Designing a nanobody against a DUF7793 domain-containing protein

The target was a DUF7793 domain-containing protein from Saprospira: MEKQLPWGKMYLQNGVFICDIAKGAHIDVAEMDIWADTAAEFSAGQPFTFVVNLSDMKSVSKEARRLKVYDDERLHIIAGAIQIKSVLSKMLANFFLQMNKIPSPIKIFNEREKALAWLANLEKDYKN

The starting nanobody, numbered sequentially along its chain, was: EVQLVESGGGLVQAGGSLRLSCVASGITDGLDQVAWYRQPPGNERDWVATIIDGLTDYADSVKGRFTVSRDNAKNTLYLQMNSLEPEDTATYYCWDMFRNIWGQGTLVTVSS

The predicted pose of the binder on its target:
């Protein structure tokens, strides 16, 4: 399962919902809505883990940072990983503050393999 | 229960240095995603520095003067502040981003 958009690519890899943000992308409410719709479609109402790769993202709007992904009843998030390539700026730190309203664990990584290993461990604990 | 306690604040003259500490208690897996924020008197809380999985970043106003570091054996986050200016006067807070827990703050006053 895969969806390609000008601002990013979303796909399943070994049961993990992955979103790779395109270089230079600007993320606004519409992009967050599409992410939520796609996550609901690909998870098929089942609990899931995700990765959002922000490594090449340019910016995220204030409105998108406050978007109510955490209120979306279609999404049953076990855990999420935010992948970065460089240190957080003020903008990204404020973005993460809004994501902390999700009741599930969300953690930041600078390597995909570490993120996937952490998510796999949490998924295993969840299903046991 | 996880708690963060800042210390090391105080009164210092411009050009001086201070080292702030943020000690975490009640954790076993370290301080992976932590930040320093500051709140100048009568103003909003502003981001100062972040350390995540070994990556560091700083606000432009402090870059080159402040250094964030941590000692995972002591569950302690540090902020080394050099070349202090009166504009650095604020209450400084540490924030565990993963657990979403703030410390109580430590006051830094830089006199001219």
């Amino acid at each position: 399962m895969e969806k390609q958009l000008p601002w990013g690519k979303m796909y399943l890899q070994n049961g993990v919902f992955i979103c790779d943000i395109a270089k230079g992308a600007h993320i606004d409410v519409a992009e967050m809505d599409i992410w939520a719709d796609t996550a609901a479609e690909f998870s098929a109402g089942q609990p899931f883990t995700f990765v959002v790769n922000l490594s090449d993202m340019k910016s995220v709007s204030k409105e998108a940072r406050r978007l109510k992904v955490y209120d979306d009843e279609r999404l049953h998030i076990i855990a999420g990983a935010i992948q970065i390539k460089s240190v957080l700026s003020k903008m990204l730190a404020n973005f993460f503050l809004q994501m902390n309203k999700i009741p599930s664990p969300i953690k930041i990584f600078n390597e995909r393999e570490k993120a996937l290993a952490w998510l796999a461990n949490l998924e295993k604990d969840y299903k046991n | 229960e996880v708690q963060l306690v800042e210390s090391g604040g105080g009164l210092v003259q411009a050009g001086g240095s201070l080292r702030l500490s943020c000690v975490a208690s009640g954790i076993t897996d370290g301080l992976d995603q932590v930040a320093w924020y500051r709140q100048p008197p009568g103003n909003e809380r502003d981001w100062v520095a972040t350390i995540i999985d070994g990556l560091t970043d700083y606000a432009d106003s402090v870059k080159g003067r402040f250094t964030v570091s941590r000692d995972n054996a002591k569950n302690t986050l540090y902020l080394q502040m050099n070349s202090l200016e009166p504009e650095d006067t604020a209450t400084y807070y540490c924030w565990d981003m993963f657990r979403n827990i703030w410390g109580q703050g430590t006051l830094v006053t830089v006199s001219s």

All structures and outcomes described here are a structural model's predictions, not experimental measurements.

The first trial put valine in place of Asp32 in the binder's CDR1 and arginine in place of Thr50 in CDR2, yielding a much looser predicted binder. Asp32 had formed a salt bridge with target Lys107, and Thr50 had rested against target Leu88. The variant could not be placed reliably on the target. Either the lost charge pair or a bulky cation beside a hydrophobic residue could have been responsible. The starting design remained the parent sequence.

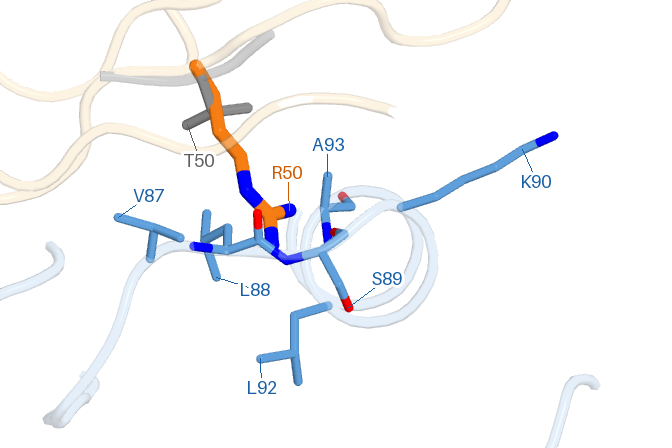
Arginine in place of Thr50, overlaid on the parent's pose near target Leu88, Ser89 and Lys90, with the old side chain gray, the new one orange and target residues blue. Only one of the repeated predictions is pictured each time, with dashes for its possible hydrogen bonds; only those that persist from model to model count as bonds in the text.

A variant with glutamate in place of Leu55, in CDR2, was built next. It was predicted to be the weaker binder and was set aside. The leucine had lain against target Ile84, Ser86, Val87 and Asn110. No dependable pose emerged with glutamate, probably because a carboxylate is costly to pull out of water onto a partly hydrophobic surface.

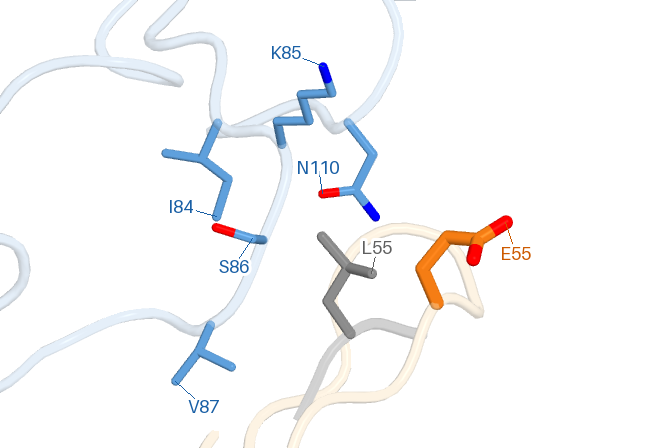
Glutamate in place of Leu55, with target Ile84, Val87 and Asn110.

The variant with lysine in place of Asp57, also in CDR2, behaved in the model as a compromised binder and was dropped. Asp57 had touched target Val87 and Leu88 and hydrogen-bonded to the backbone of target Ser89. Lysine is longer and cannot accept a hydrogen bond, which may explain why its pose was uncertain.

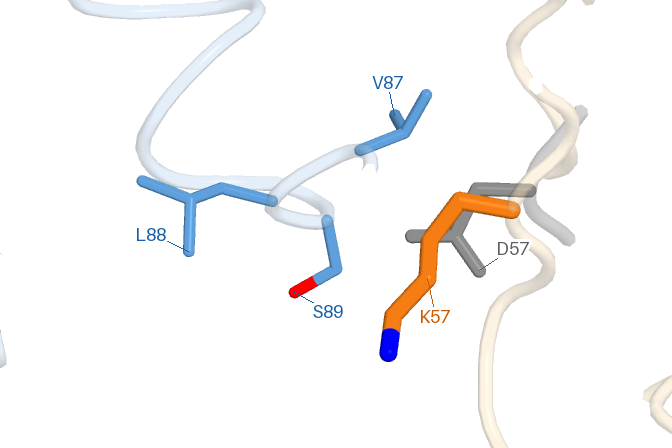
Lysine in place of Asp57, with target Val87, Leu88 and Ser89.

Lysine in place of Thr56 yielded a binder predicted to be about equivalent to the parent sequence, which was retained. This CDR2 threonine only grazed target Val87, and lysine found no lasting partner, so there was apparently little to lose or gain.

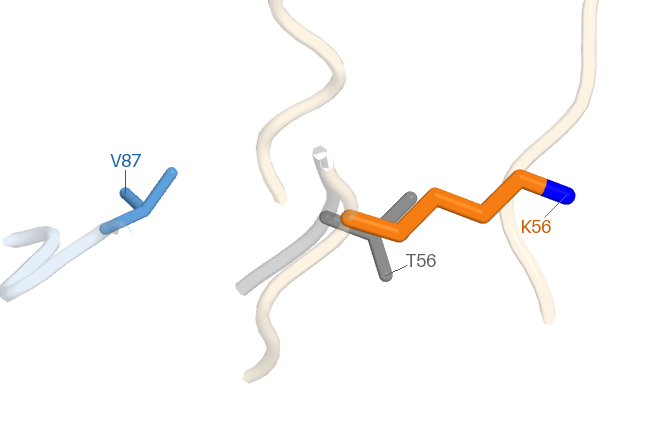
Lysine in place of Thr56, with target Val87.

The next variant combined tyrosine in place of Asp32, valine in place of Leu55, methionine in place of Asp57 and histidine in place of Asn100 in CDR3. It was predicted to be far weaker and was discarded. The changes removed the salt bridge to target Lys107, altered two side chains lying along the target loop around Val87, and replaced the residue touching the target's own Asn100. No reliable pose remained, and no single change could be blamed.

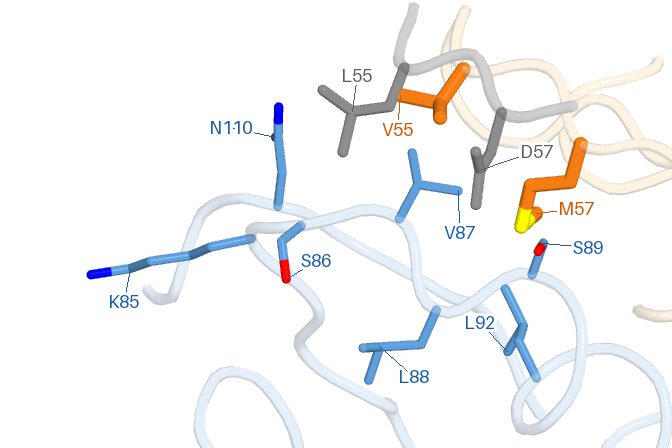
Methionine in place of Asp57 and valine in place of Leu55, with target Ser86, Val87, Ser89 and Asn110.

With leucine in place of Ile52 in CDR2 and phenylalanine in place of the binder's Asn100, the design behaved as an improved binder in the model. Ile52 had touched target Leu88 and Ile108, whereas leucine reached target Ile84, Ser89, Leu92 and Ile108. Phenylalanine exchanged the contact with target Asn100 for target Phe96, Met99 and Ile102. Elsewhere, binder Tyr37 gained target Leu97 and binder Asp53 gained target Phe109, while binder Met97 lost a backbone hydrogen bond to target Asn100. Broader hydrophobic burial plausibly explained the gain, though neither change was tested alone. Both entered the parent sequence.

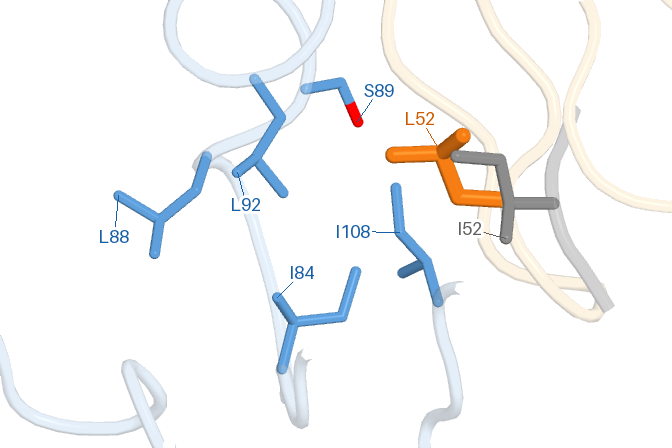
Leucine in place of Ile52, with target Ile84, Leu88, Leu92 and Ile108.

Glutamate in place of Leu55, applied to this new parent sequence, yielded a much looser predicted binder and was not kept. Here the leucine had contacted target Ile84 and Asn110. The variant again lacked a dependable pose, consistent with a site that prefers a nonpolar side chain.

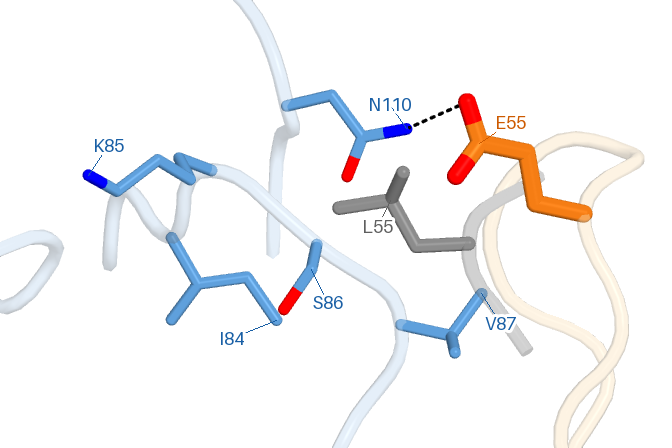
Glutamate in place of Leu55, with target Ile84, Ser86 and Asn110.

A variant with valine in place of Gln33, in CDR1, was built from the parent sequence. It was computed to be far weaker and was dropped. The glutamine had hydrogen-bonded to the backbone of target Ile106 and Ile108 and lain against target Lys107 and Ile108. Valine has no polar group to satisfy that strand, a likely reason the model could not settle on a pose.

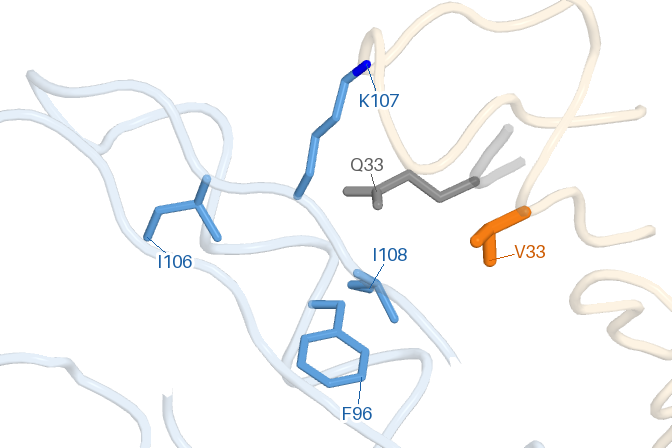
Valine in place of Gln33, with target Ile106, Lys107 and Ile108.

The variant with lysine in place of Thr50 behaved as a severely compromised binder in the model and was rejected. Thr50 had by now been touching and hydrogen-bonding to target Ser89. Lysine left the pose unresolved, as the earlier arginine-containing variant had, suggesting that a long cation fits poorly here.

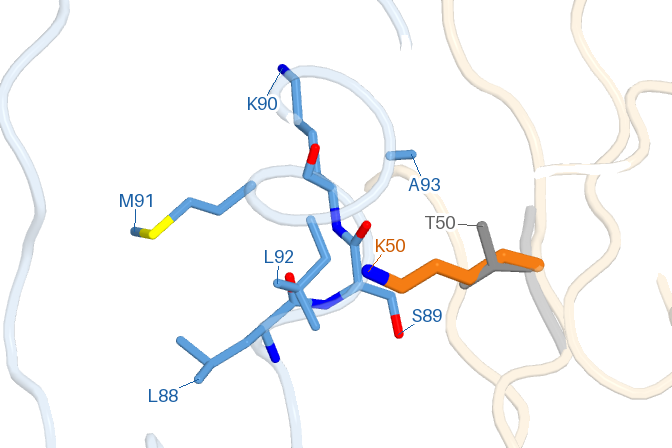
Lysine in place of Thr50, overlaid on the parent's pose near target Ser89, Lys90 and Ala93.

Asparagine in place of Gln33 yielded a tighter predicted binder and joined the parent sequence. The shorter amide kept the backbone hydrogen bond and packing with target Ile108 but gave up target Ile106 and Lys107. Fewer contacts do not explain a gain, although a less flexible side chain may cost less to hold still. Together with the valine trial, this pointed to the bond with Ile108 as the important one.

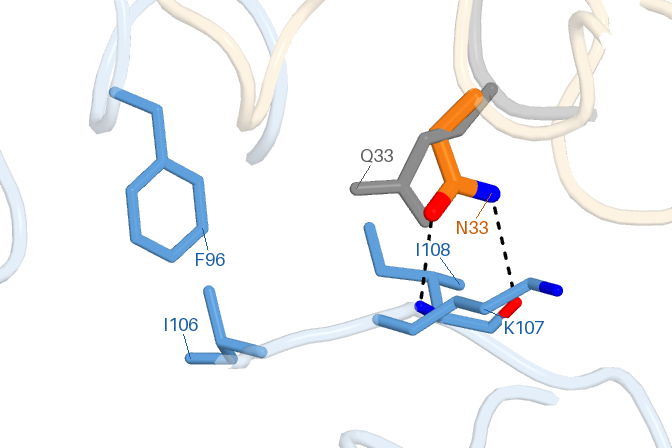
Asparagine in place of Gln33, with target Ile106, Lys107 and Ile108.

A variant with serine in place of Asp57 was then built. It was predicted to be much the weaker binder and was discarded. Asp57 had been resting against target Val87 and Ser89, and the serine variant had no trustworthy pose. The contacts did not reveal why so modest a change cost so much.

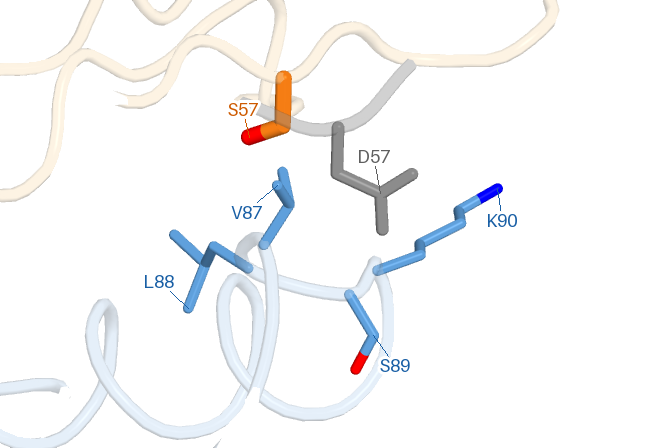
Serine in place of Asp57, with target Val87 and Ser89.

The variant with aspartate in place of Gly54, in CDR2, behaved as an improved binder in the model. Glycine had made no lasting contact, while aspartate formed a salt bridge with Lys114 on a target helix. That charge pair probably outweighed the loss of binder Thr50's packing against target Ser89 and of binder Asp53's backbone hydrogen bond with target Asn110. Asp54 was carried forward.

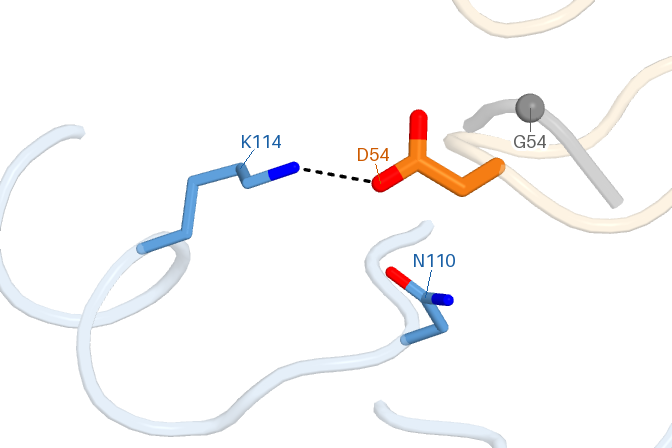
Aspartate in place of Gly54, with target Asn110 and Lys114.

Lysine in place of Thr56, applied to the updated parent sequence, yielded essentially unchanged predicted binding and was not adopted. Once more, a glancing contact with target Val87 gave way to no persistent contact, as expected at the margin of an interface.

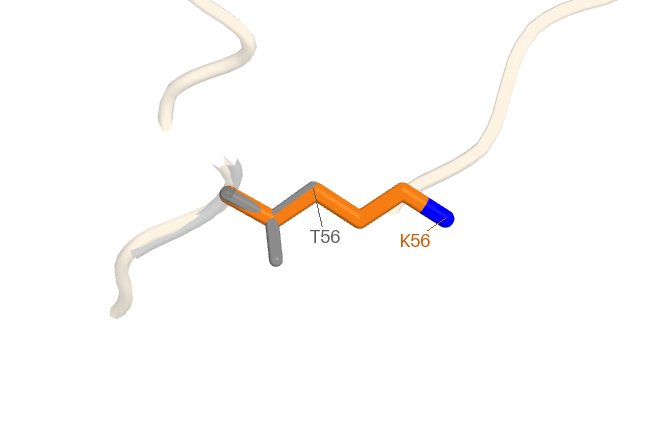
Lysine in place of Thr56, with no target residue near enough to be drawn.

A variant with alanine in place of Asp57 was built from the same parent sequence. It was predicted to be weaker and was set aside. Alanine still touched target Val87 but lost the packing and hydrogen bond with target Ser89. Binder Asp54 also came close to the like-charged target Glu111, and binder Phe100 lost target Ile102. Any of these shifts could have contributed.

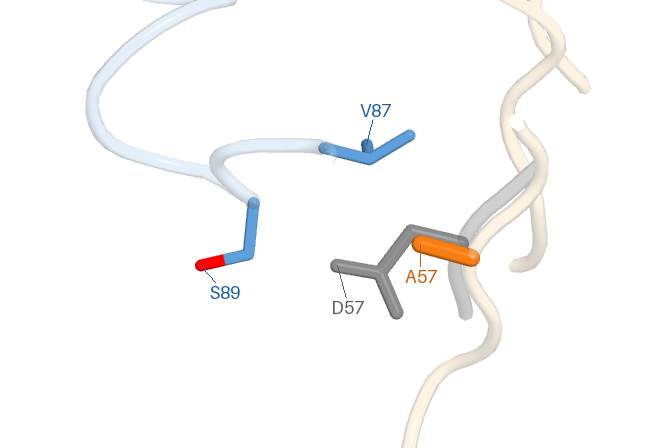
Alanine in place of Asp57, with target Val87 and Ser89.

The variant pairing alanine in place of Asp57 with leucine in place of Phe98, in CDR3, behaved as a severely compromised binder in the model and was dropped. Alanine again kept only target Val87. Phe98 had spanned target Pro105, Ile106, Lys107 and Trp118, but leucine reached only Ile106 and Lys107. Binder Trp47 gained target Ala93, while binder Phe100 lost target Phe96. Since alanine alone had cost less, losing the aromatic ring seemed to add a penalty in this setting.

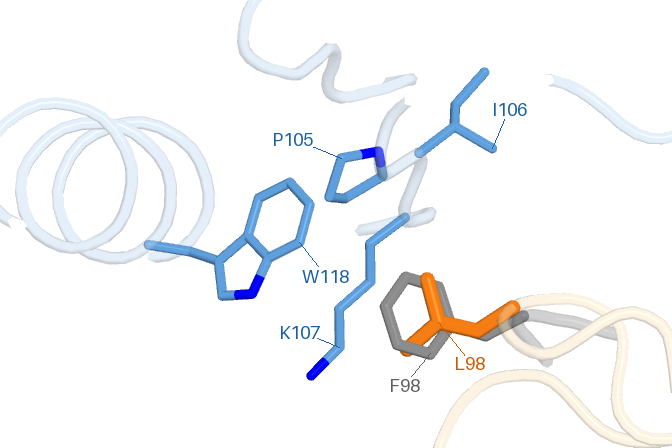
Leucine in place of Phe98, with target Pro105, Ile106, Lys107 and Trp118.

Tryptophan in place of Asp32, isoleucine in place of Asn33, isoleucine in place of Met97 and tryptophan in place of Phe98 together yielded a much looser predicted binder, which was not kept. The original residues had supplied, respectively, the salt bridge to target Lys107, the hydrogen bond to target Ile108, contact with target Phe96, and packing against target Pro105 and Trp118. No credible pose emerged. Replacing two polar anchors with hydrophobic bulk was a plausible cause, but the effects could not be separated.

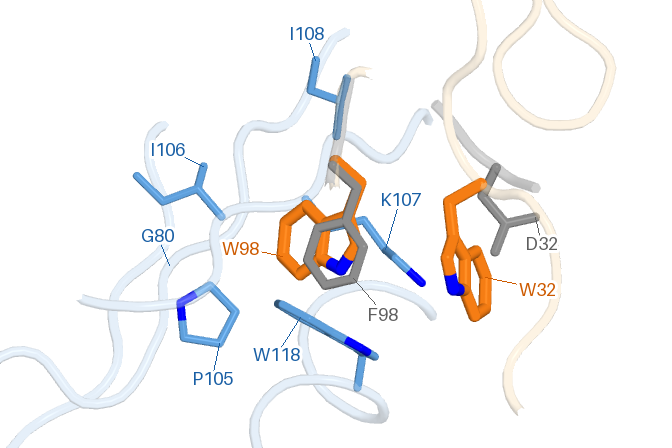
Tryptophan in place of both Phe98 and Asp32, overlaid on the parent's pose near target Pro105, Lys107 and Trp118.

Another variant carried asparagine in place of Asp29 in CDR1, glutamate in place of Asp57, leucine in place of Phe98 and asparagine in place of Phe100. It was computed to be far weaker and was discarded. Asp29 had made its own salt bridge to target Lys107, Asp57 had bonded to target Ser89, and the two phenylalanines had covered hydrophobic target residues including Trp118, Phe96 and Ile102. With so much disturbed and no reliable pose, the individual costs remained unknown.

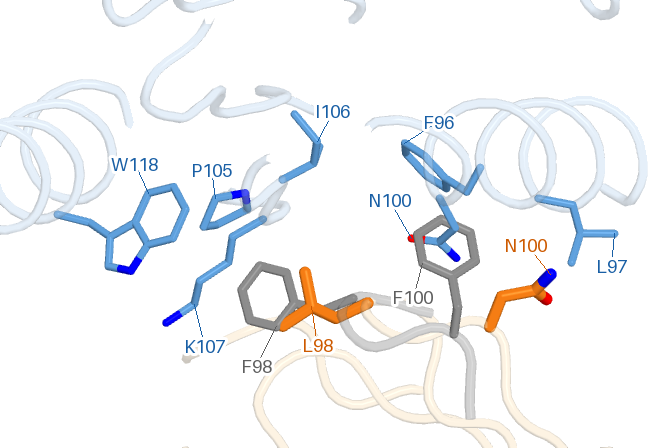
Leucine in place of Phe98 and asparagine in place of Phe100, with target Phe96, Leu97, Lys107 and Trp118.

The variant with alanine in place of Asp57, glutamate in place of Tyr58, alanine in place of Met97 and leucine in place of Phe98 behaved as an improved binder in the model and became the parent sequence. Ala57 touched only target Val87, Leu98 touched only target Lys107, and position 58 in CDR2 had no lasting contact before or after. Position 97 traded target Phe96 for target Leu97 and regained the backbone hydrogen bond to target Asn100. Binder Ala35 gained target Leu97, Asp46 formed a salt bridge with target Lys90, and Trp47 moved from target Ser89 to Ala93, while binder Leu52 and Trp95 lost target Leu92 and Phe96, respectively.

Ala57 and Leu98 had fared badly as a pair, so Glu58, Ala97 or both reversed the outcome. Perhaps the smaller residue at 97 let the binder settle differently against the target helix, but no variant isolated it.

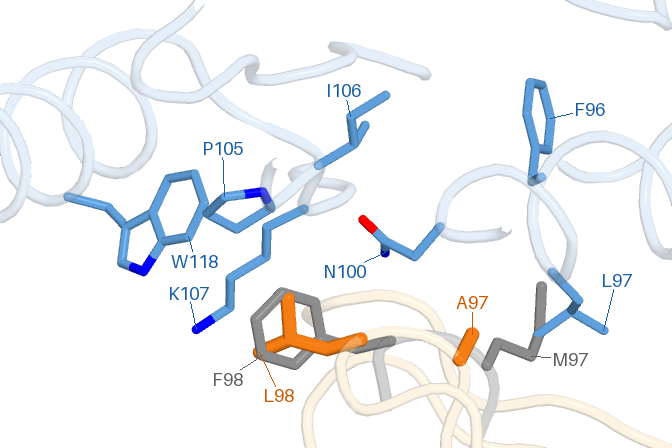
Leucine in place of Phe98 and alanine in place of Met97, with target Phe96, Leu97, Asn100 and Lys107.

Glutamine in place of Leu55 yielded a much looser predicted binder and was rejected. Leucine had nestled against target Ile84, Lys85, Ser86 and Asn110, and glutamine gave no dependable pose. Because glutamine is neutral, this suggested that the earlier glutamate losses reflected missing hydrophobic packing rather than charge alone.

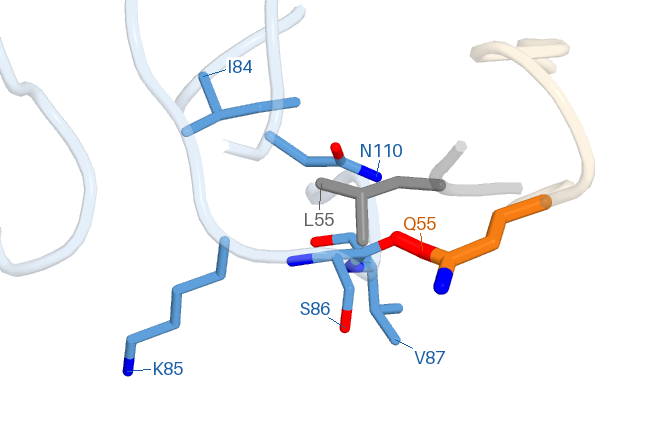
Glutamine in place of Leu55, with target Ile84, Lys85, Ser86 and Asn110.

The best design overall carried Asn33, Leu52, Asp54, Ala57, Glu58, Ala97, Leu98 and Phe100. It was predicted to bind far better than the starting nanobody, with a confidently modelled interface.

Its sequence was: EVQLVESGGGLVQAGGSLRLSCVASGITDGLDNVAWYRQPPGNERDWVATILDDLTAEADSVKGRFTVSRDNAKNTLYLQMNSLEPEDTATYYCWDALRFIWGQGTLVTVSS

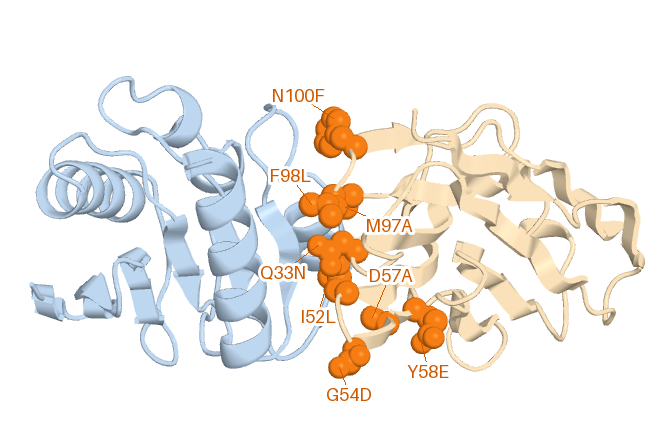
The whole final complex, with the target pale blue, the binder pale orange and side chains that differ from the start as orange spheres.

The predictions favored a binder with hydrophobic contacts framed by well-placed polar groups. Leucines at binder positions 52 and 55 covered target Ile84, with Leu52 also reaching Phe96 and Ile108, while binder Ala35, Tyr37, Trp95 and Ala97 gathered around target Leu97. A short amide at binder position 33 suited the backbone of target Ile108. Acidic side chains met three target lysines: Asp32 paired with Lys107, Asp46 with Lys90, and Asp53 and Asp54 with Lys114. Phenylalanine at binder position 100 arrived in a favorable pair and ended against target Gln98, Asn100 and Lys101.

The predictions disfavored glutamate or glutamine at binder position 55, valine at 33 and a long cation at 50, and every combination that removed Asp32 fared poorly. Position 56 was indifferent to lysine. Positions 57 and 98 depended on context: replacing Asp57 alone always lowered predicted binding, and alanine there with leucine at 98 was favored only alongside Glu58 and Ala97.